# Mutations in a minibinder designed against a Streptomyces ECF sigma factor

The target was an ECF-subfamily sigma-24 subunit of Streptomyces RNA polymerase, possibly a single domain of it: MQSLMYEQRFAELYRDHRGAIEAYAARRAHPDRVADVVADVFLTAWRRMEDLGDADELPWLYGVARRTLANDRRSQRRQVSLTELLAAQPATFDSSEHADSAIAMADLVKAFGRLKEEDQEILRLAIWENLSASDQATVLRCSTAAARVRLFRARKRLKKILHGFDSSYGASARVKEQSHA

The starting design was a 73-residue minibinder: MDFKITEETYKKAEKVAKEKGYELLYNFLRFVYVVTDNPETLDKAAQIALGGVKLGESDFEIIDEIYKILKKS

Modelled complex:
């Protein structure tokens, strides 16, 4: 009975969250490593599911995933393509068909890549893992207040970089606009 | 512009994008929501998303339109 309930809970955990964990890994790891990282996350979850208790499953799994990636140097990379950054599922995207139409979005990818890893991570957690400040704090093992401050600063740094790309062109357009009033 | 009304419009756009399988647009709207401080920009992004999905535009077409607005703000 206890073993059957454990297996049933794990099967539900996997079914409910495998897609989210795969997307988490795809945004952070080399594409060749994503499947293995996901497998390692759920192997760890199987072994440690009693530690979950009644806690929120997905933030807990993201914490496992973050630690798994930190220990897997083979999965780490410095840049992620636009479609990997935005995509929830790697298999749902054909990069050859959409590369040209997303050229205007290249600035976002470049700006994101200029941020320190800590700023990239808090932004990814907030934006694409869609975590509240308290859940971000759980994943990062910091206070909720610290998570809020880090996100605020990361947002400001990203916006500054994005506006820097626009400075020569945006200044021309902005001067013609009544934005100086 | 009432921020609560803008939030409701944005949440509708987010939900429609997810329901219609516009995964790239869905994730990009999350970026807009977190990054912009300007309710008018958020509202415009939401309206562009809703309109584009209704017209059957691709994720990339809709994202390009929204990104132009985001860069101006």
């Amino acid at each position: 009975m206890q073993s059957l309930m454990y297996e049933q809970r794990f099967a539900e955990l996997y079914r409910d969250h495998r897609g989210a964990i795969e997307a988490y890994a795809a945004r952070r790891a080399h594409p060749d490593r994503v499947a293995d990282v996901v497998a390692d996350v759920f192997l760890t979850a199987w072994r440690r599911m009693e530690d979950l208790g009644d806690a929120d499953e997905l933030p807990w799994l993201y914490g496992v995933a973050r630690r798994t990636l930190a220990n897997d140097r083979r999965s780490q990379r410095r840049q992620v393509s636009l479609t990997e950054l935005l995509a929830a599922q790697p298999a749902t995207f054909d990069s050859s068909e959409h590369a040209d139409s997303a050229i205007a979005m290249a600035d976002l990818v470049k700006a994101f890549g200029r941020l320190k890893e800590e700023d990239q991570e808090i932004l990814r957690l907030a934006i694409w893992e869609n975590l509240s400040a308290s859940d971000q704090a759980t994943v990062l093992r910091c206070s909720t207040a610290a998570a809020r401050v880090r996100l605020f600063r990361a947002r400001k740094r990203l916006k500054k970089i994005l506006h820097g790309f626009d400075s020569s062109y945006g200044a021309s357009a902005r001067v013609k606009e009544q934005s100086h009033a | 512009m009432d921020f609560k009304i803008t939030e409701e419009t944005y949440k509708k756009a987010e939900k429609v994008a997810k329901e219609k399988g516009y995964e790239l647009l869905y994730n990009f709207l999350r970026f807009v929501y977190v990054v912009t401080d300007n309710p008018e920009t958020l509202d415009k992004a939401a309206q562009i998303a809703l309109g584009g999905v209704k017209l059957g535009e691709s994720d990339f077409e809709i994202i390009d339109e929204i990104y132009k607005i985001l860069k101006k703000s």

The site comprised a largely nonpolar surface (target L86, F93, A104, M105, L108, I127 and W128), bordered by basic R155 and K159 and acidic D107 and D166. The binder met it with helix 2, the loop that follows, and helix 4. Residues numbered up to 73 below belong to the binder, and all higher numbers to the target.

Nothing was tested at the bench, and all structures and effects on binding are computational predictions. Each mutant was made from, and compared with, the best design so far, called the reference.

## 1. D37→N + K71→L

The predicted effect of D37→N + K71→L was strongly negative, and the mutant could not be placed reliably on the target. In the starting design, loop residue D37 formed salt bridges with target R155 and K159, while K71 in helix 4 paired with target D107 and D166. Neither asparagine nor leucine is charged, so lost electrostatic pairing was a plausible cause, although the share of each mutation was unresolved. The starting design remained the reference.

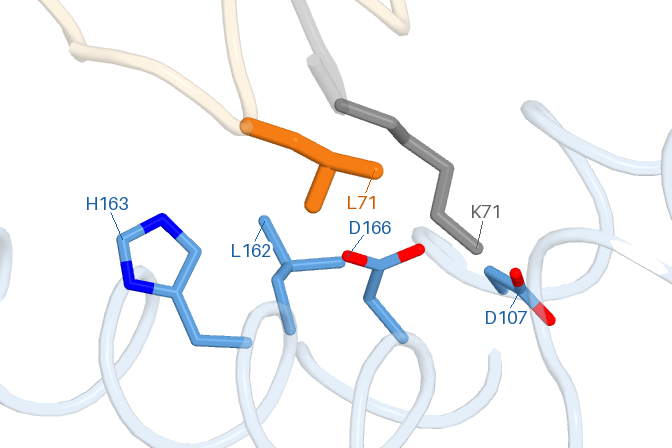
K71→L beside target D107, L162, H163 and D166, with the old side chain in gray, the new one in orange and target residues in blue. The close-ups each come from a single predicted structure, whose polar contacts are dashed; a bond that most other predictions lack is treated as absent in the text.

## 2. L70→F + S73→E

L70→F + S73→E gave a predicted gain. L70, in helix 4, had made no consistent contact, whereas the larger phenylalanine reached target L162. At the C-terminus, S73 had only grazed target H163, and the glutamate formed a salt bridge with target K159. A backbone hydrogen bond between binder N27 and target W128 was lost. Either the added nonpolar contact or the new charge pair could have produced the gain. Both mutations were carried forward.

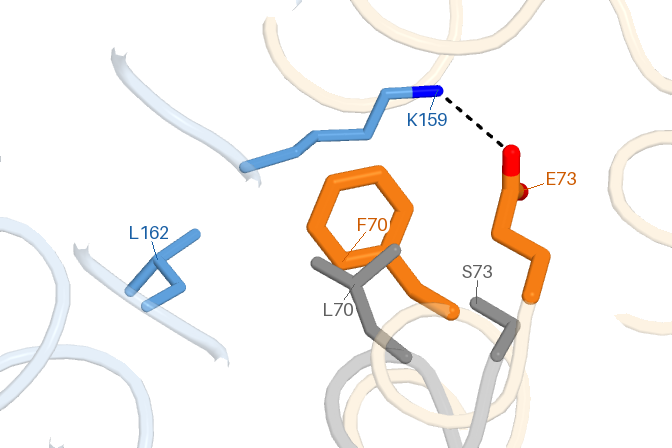
L70→F and S73→E with target K159 and L162.

## 3. F31→V

With F31→V, computed binding went up. The phenylalanine, in helix 2, had rested against target L108, I127 and L158. Valine kept the contact with I127 and also met W128, while binder L24 gained contact with target M105. A compact nonpolar side chain may have let the helix settle more comfortably than the ring allowed. This mutant became the reference.

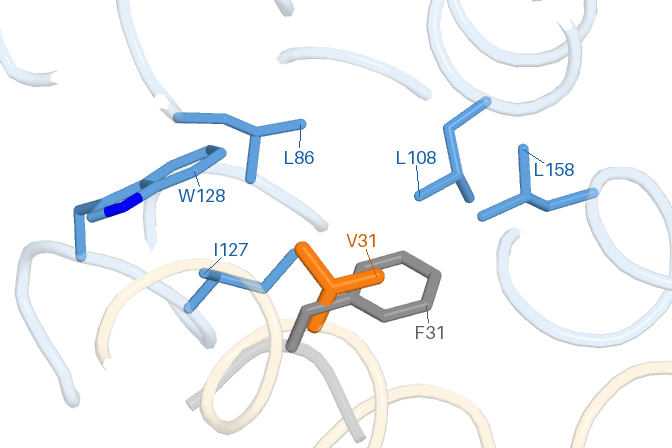
F31→V among target L86, L108, I127, W128 and L158.

## 4. K68→R

K68→R left predicted binding essentially unchanged. The lysine, in helix 4, had leaned against target Y169, and the arginine found no lasting partner. Since the exchange preserved the charge and the lost contact had little effect, that contact was probably of minor importance. K68 was retained.

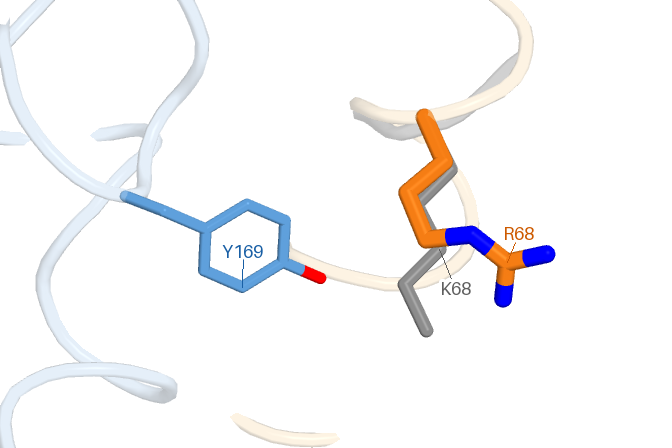
K68→R near target Y169.

## 5. F70→G

A large predicted loss followed F70→G, and no dependable binding mode was found. Glycine removed the ring that had rested on target L162, and it also favors helices poorly. The starting design had bound in the model without a steady contact from L70, so a destabilized helix 4 may have mattered as well as the missing contact. The reference kept F70.

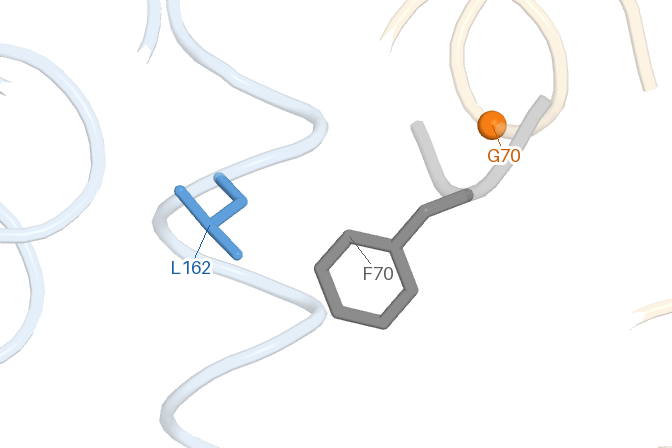
F70→G near target L162, with the mutant laid onto the pose of the reference.

## 6. F60→I + Y67→K

F60→I + Y67→K was predicted to weaken binding severely, leaving the binder's position uncertain. Both residues lay in helix 4. F60 had contacted target F93, H98 and S101, while Y67 had lain against target A104 and D107 and hydrogen-bonded to the latter. Lysine could in principle pair with D107 but lacks tyrosine's broad surface, and β-branched isoleucine differs in shape from phenylalanine. The loss could not be assigned to either mutation, and neither was kept.

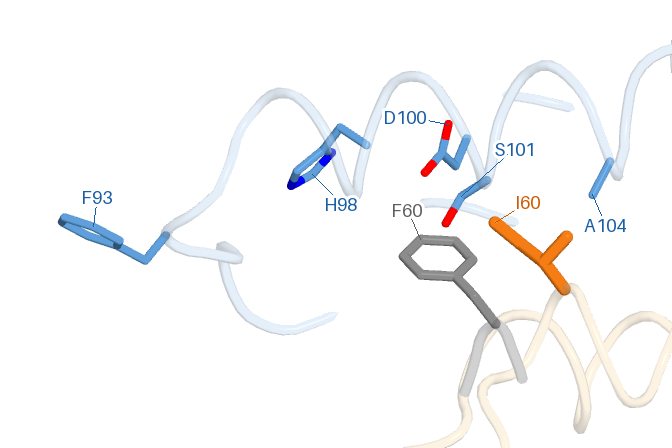
F60→I beside target F93, H98, D100, S101 and A104.

## 7. V35→F

Computed binding went down sharply with V35→F. The valine, at the end of helix 2, had touched target L158 and K159. The ring extended into a nonpolar patch formed by target L108, L123, I127 and L158. Binder D37 gained contact with target R155, and binder K71 formed a salt bridge with target D166. However, binder R30 lost its hydrogen bonds to target N130 and the A126 backbone, and binder F60 parted from target F93. Accommodating the ring apparently cost more elsewhere than its burial returned, and V35 stayed.

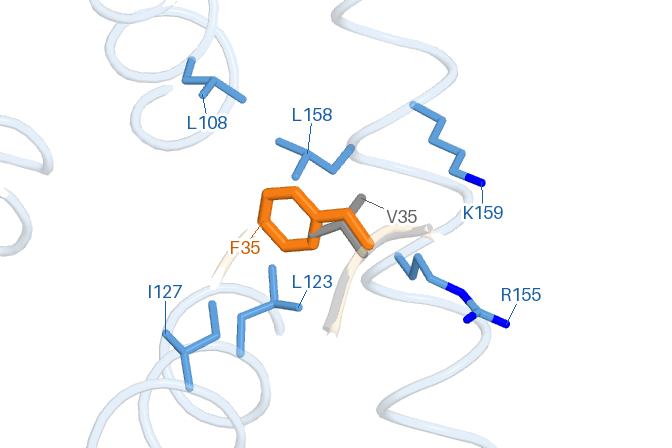
V35→F among target L108, L123, I127, R155, L158 and K159.

## 8. F60→N

For F60→N, the predicted effect was positive. The phenylalanine had contacted target F93, H98 and S101, whereas asparagine lay against S101 and A102 in a target loop. Elsewhere, binder F28 exchanged target L108 for M105, binder V35 lost contact with target L158, and binder T36 gained a backbone hydrogen bond to target R155. A small polar residue may have suited this loop, which also carries D100, and allowed a modest repacking across the interface. N60 joined the reference.

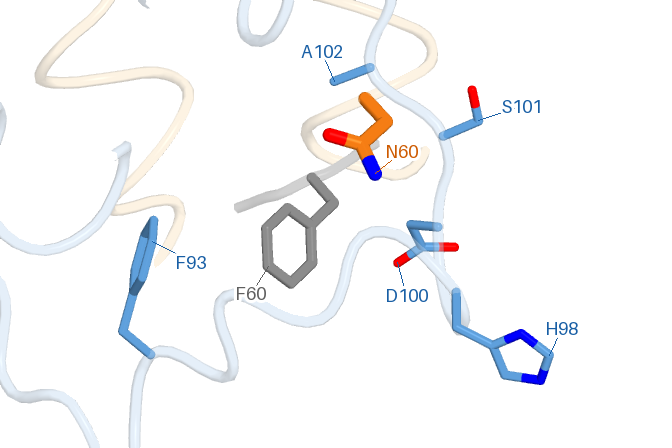
F60→N beside target F93, H98, D100, S101 and A102.

## 9. E61→P

E61→P produced a large predicted loss, with no well-defined complex. The glutamate had made no steady contact with the target, so lost contacts did not explain the result. Proline lacks a backbone amide hydrogen and restricts backbone geometry, and it may have distorted helix 4 next to N60. The mutation was discarded.

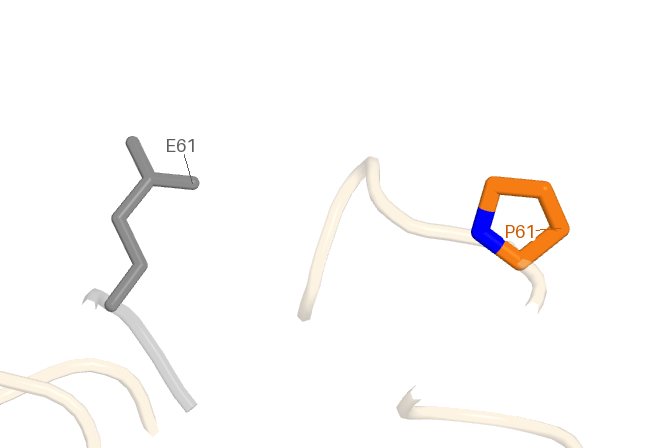
E61→P laid onto the pose of the reference, with no target residue close enough to be drawn.

## 10. V35→D

The predicted effect of V35→D was strongly negative, and the binder had no reliable placement. V35 had rested against target K159 and hydrogen-bonded through its backbone to target R155. Those basic neighbors might seem to invite aspartate, but the position also bordered the nonpolar patch reached by F35, where burying a charge would be costly. Together with mutant 7, this suggested a need for a small nonpolar residue. Valine was retained.

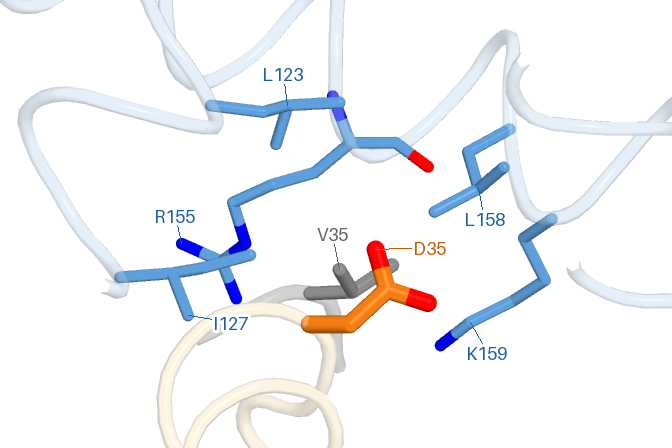
V35→D among target L123, I127, R155, L158 and K159.

## 11. N27→H + Y67→K

Computed binding fell steeply for N27→H + Y67→K. In helix 2, histidine preserved the asparagine's contact with target L86 and its hydrogen bond to W128. Y67 had lain against target A104, D107 and L162 and hydrogen-bonded to D107, whereas lysine only hydrogen-bonded to the A104 backbone. The binder shifted, with N60 moving from target S101 to A104, F28 leaving target A104, and D37 losing its salt bridge to target R155, although L24 and V34 picked up contacts.

Y67→K was the likelier cause, since it also appeared in mutant 6, but it was never examined alone. The reference was unchanged.

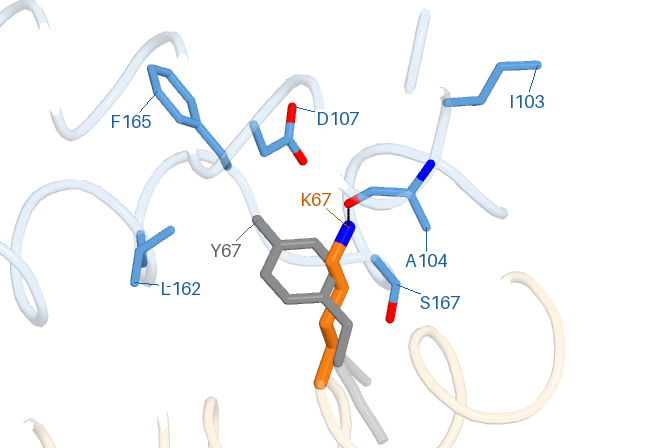
Y67→K beside target I103, A104, D107, L162, F165 and S167.

## 12. R30→Q

R30→Q was predicted to weaken binding greatly. From helix 2, the arginine had lain along target I127 and hydrogen-bonded to N130 and to the backbone of A126 and I127. Glutamine only brushed target I127 and W128. Hydrogen bonds from binder N27 to target W128, and from the V35 and T36 backbone to target R155, also disappeared, while binder F28 and V35 regained some nonpolar contact. Glutamine probably lacked the reach and the hydrogen-bond donors to replace arginine, which was kept.

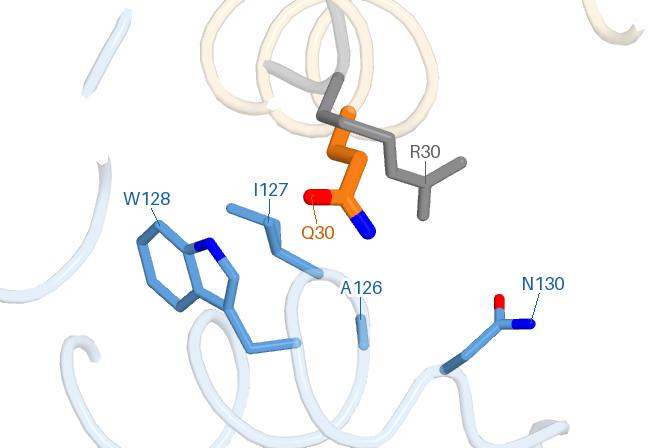
R30→Q with target A126, I127, W128 and N130.

## 13. D37→T

With D37→T came a predicted loss. The aspartate's salt bridges to target R155 and K159 gave way to a glancing contact with R155. The backbone of binder V35 and T36 no longer hydrogen-bonded to R155, and binder K71 lost its bond to the backbone of target F165, though F28 regained target L108. The negative charge likely helped hold R155 against the binder's backbone. D37 remained in place.

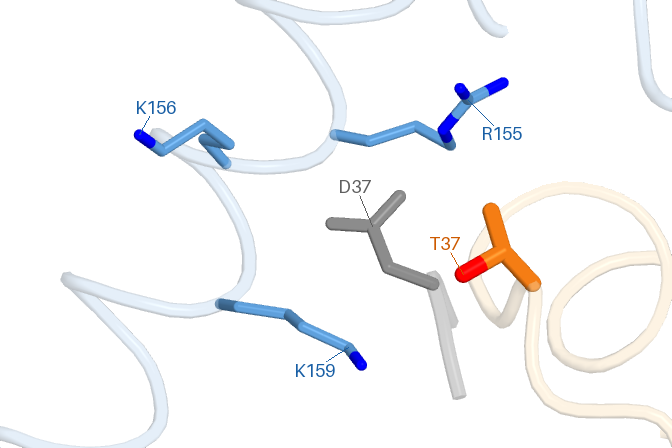
D37→T near target R155, K156 and K159.

## 14. R30→F

Under R30→F, computed binding dropped markedly, and no trustworthy arrangement of the complex emerged. Phenylalanine offered nonpolar surface for target I127 but could not donate the hydrogen bonds that arginine had made to N130 and the A126 and I127 backbone. As with glutamine, the result pointed to arginine's long, donor-rich side chain as the useful feature. R30 was again retained.

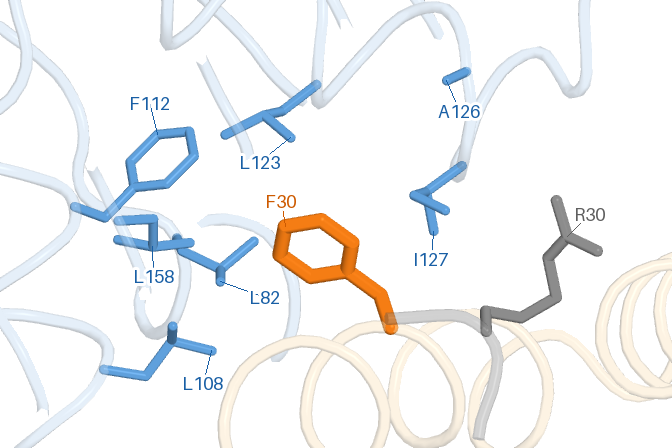
R30→F with target L82, L108, F112, L123, A126, I127 and L158.

## 15. K71→E

K71→E led to a large predicted loss, and the binding mode became uncertain. In the reference, K71 made a backbone hydrogen bond with target H163 and also bonded to the backbone of F165. Glutamate could not donate to a backbone carbonyl, and it would bring negative charge near target D107 and D166, the lysine's partners in the starting design. The charge reversal was not adopted.

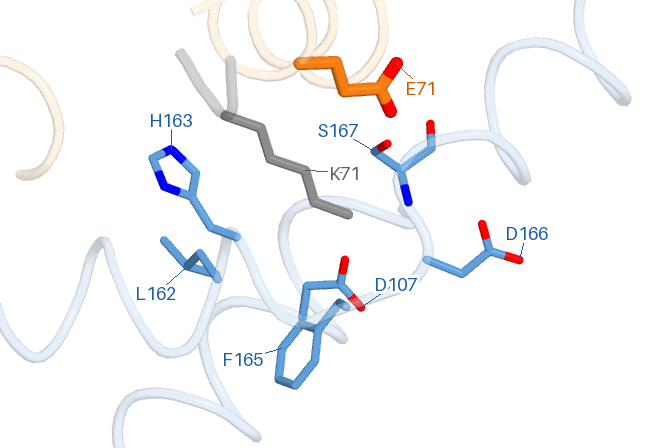
K71→E laid onto the pose of the reference, near target D107, L162, H163, F165, D166 and S167.

## 16. K71→F

For K71→F, the predicted effect was strongly negative. The ring settled against target L162 and D166, but the hydrogen bonds to H163 and F165 were gone. Binder V35 and T36 also lost their backbone bonds to target R155, while F28 regained target L108. Because this mutation introduced no repulsive charge, it suggested that lysine's own polar interactions mattered. The reference kept K71.

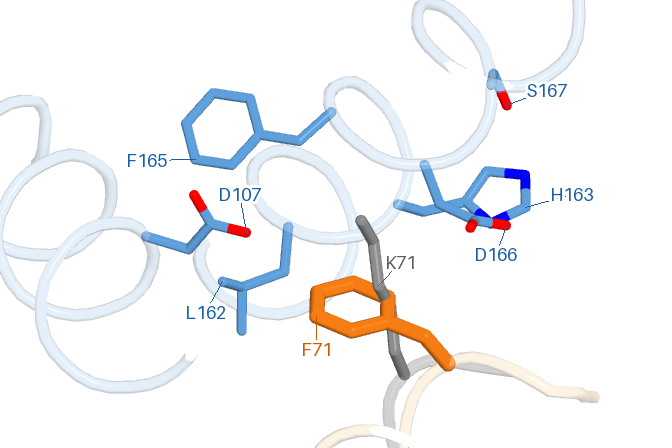
K71→F beside target D107, L162, H163, F165, D166 and S167.

## 17. L24→K + D37→G

L24→K + D37→G was predicted to weaken binding substantially. L24, in helix 2, had rested on target F93, whereas lysine lay against M105. Glycine made only faint contact with target R155 and abolished the salt bridges of D37. Binder N27 traded its hydrogen bond to target W128 for one to the L86 backbone, R30 switched from the backbone of target A126 to that of W128, and F28 moved from target M105 to L108. Removing D37 had been unfavorable in mutant 13, but the greater loss here could have reflected the lysine, the flexible glycine or both. Neither was carried forward.

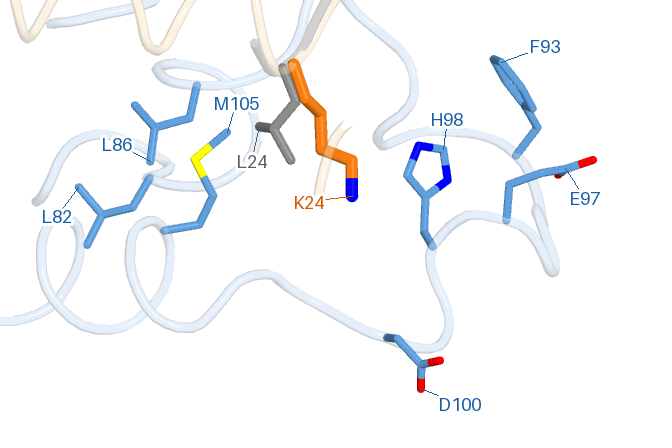
L24→K among target L82, L86, F93, E97, H98, D100 and M105.

## The best design and what the target favored

The best design was mutant 8, which carried F31→V + F60→N + L70→F + S73→E and showed a large predicted gain over the start, with a confidently modelled interface.

Its sequence was: MDFKITEETYKKAEKVAKEKGYELLYNFLRVVYVVTDNPETLDKAAQIALGGVKLGESDNEIIDEIYKIFKKE

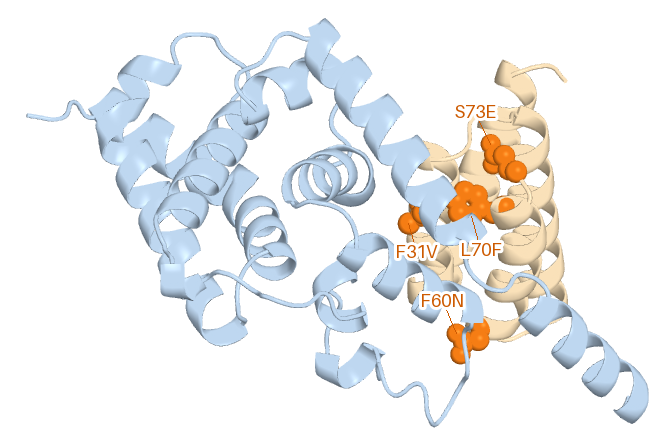
The final complex, with the target in pale blue, the binder in pale orange and side chains that differ from the start as orange spheres.

The predictions favored a nonpolar center of modest bulk. Binder V31, V34 and V35 lay along the surface formed by target L108, A126, I127, W128 and K159, while L24, F28 and I63 covered target F93, A104 and M105. Valine was preferred to phenylalanine at both 31 and 35, and to aspartate at 35.

Around this center, the predictions favored specific polar partners: arginine at 30 for target N130 and the A126 and I127 backbone, aspartate at 37 for target R155 and K159, and lysine at 71 for the backbone near target F165 and D166. Asparagine at 60 suited the target loop at S101 and A102, and nearby binder D64 hydrogen-bonded to the backbone of target I103 and A104. Tyrosine at 67, against target D107 and L162, appeared worth keeping, though it was changed only in double mutants. F70 and E73 were favored as a pair, but neither held a steady contact in the final model.

The changes to avoid, by these predictions, were loss of the charged side chains at 30, 37 or 71, bulk or negative charge at 35, and helix-disrupting residues in helix 4, namely proline at 61 and glycine at 70.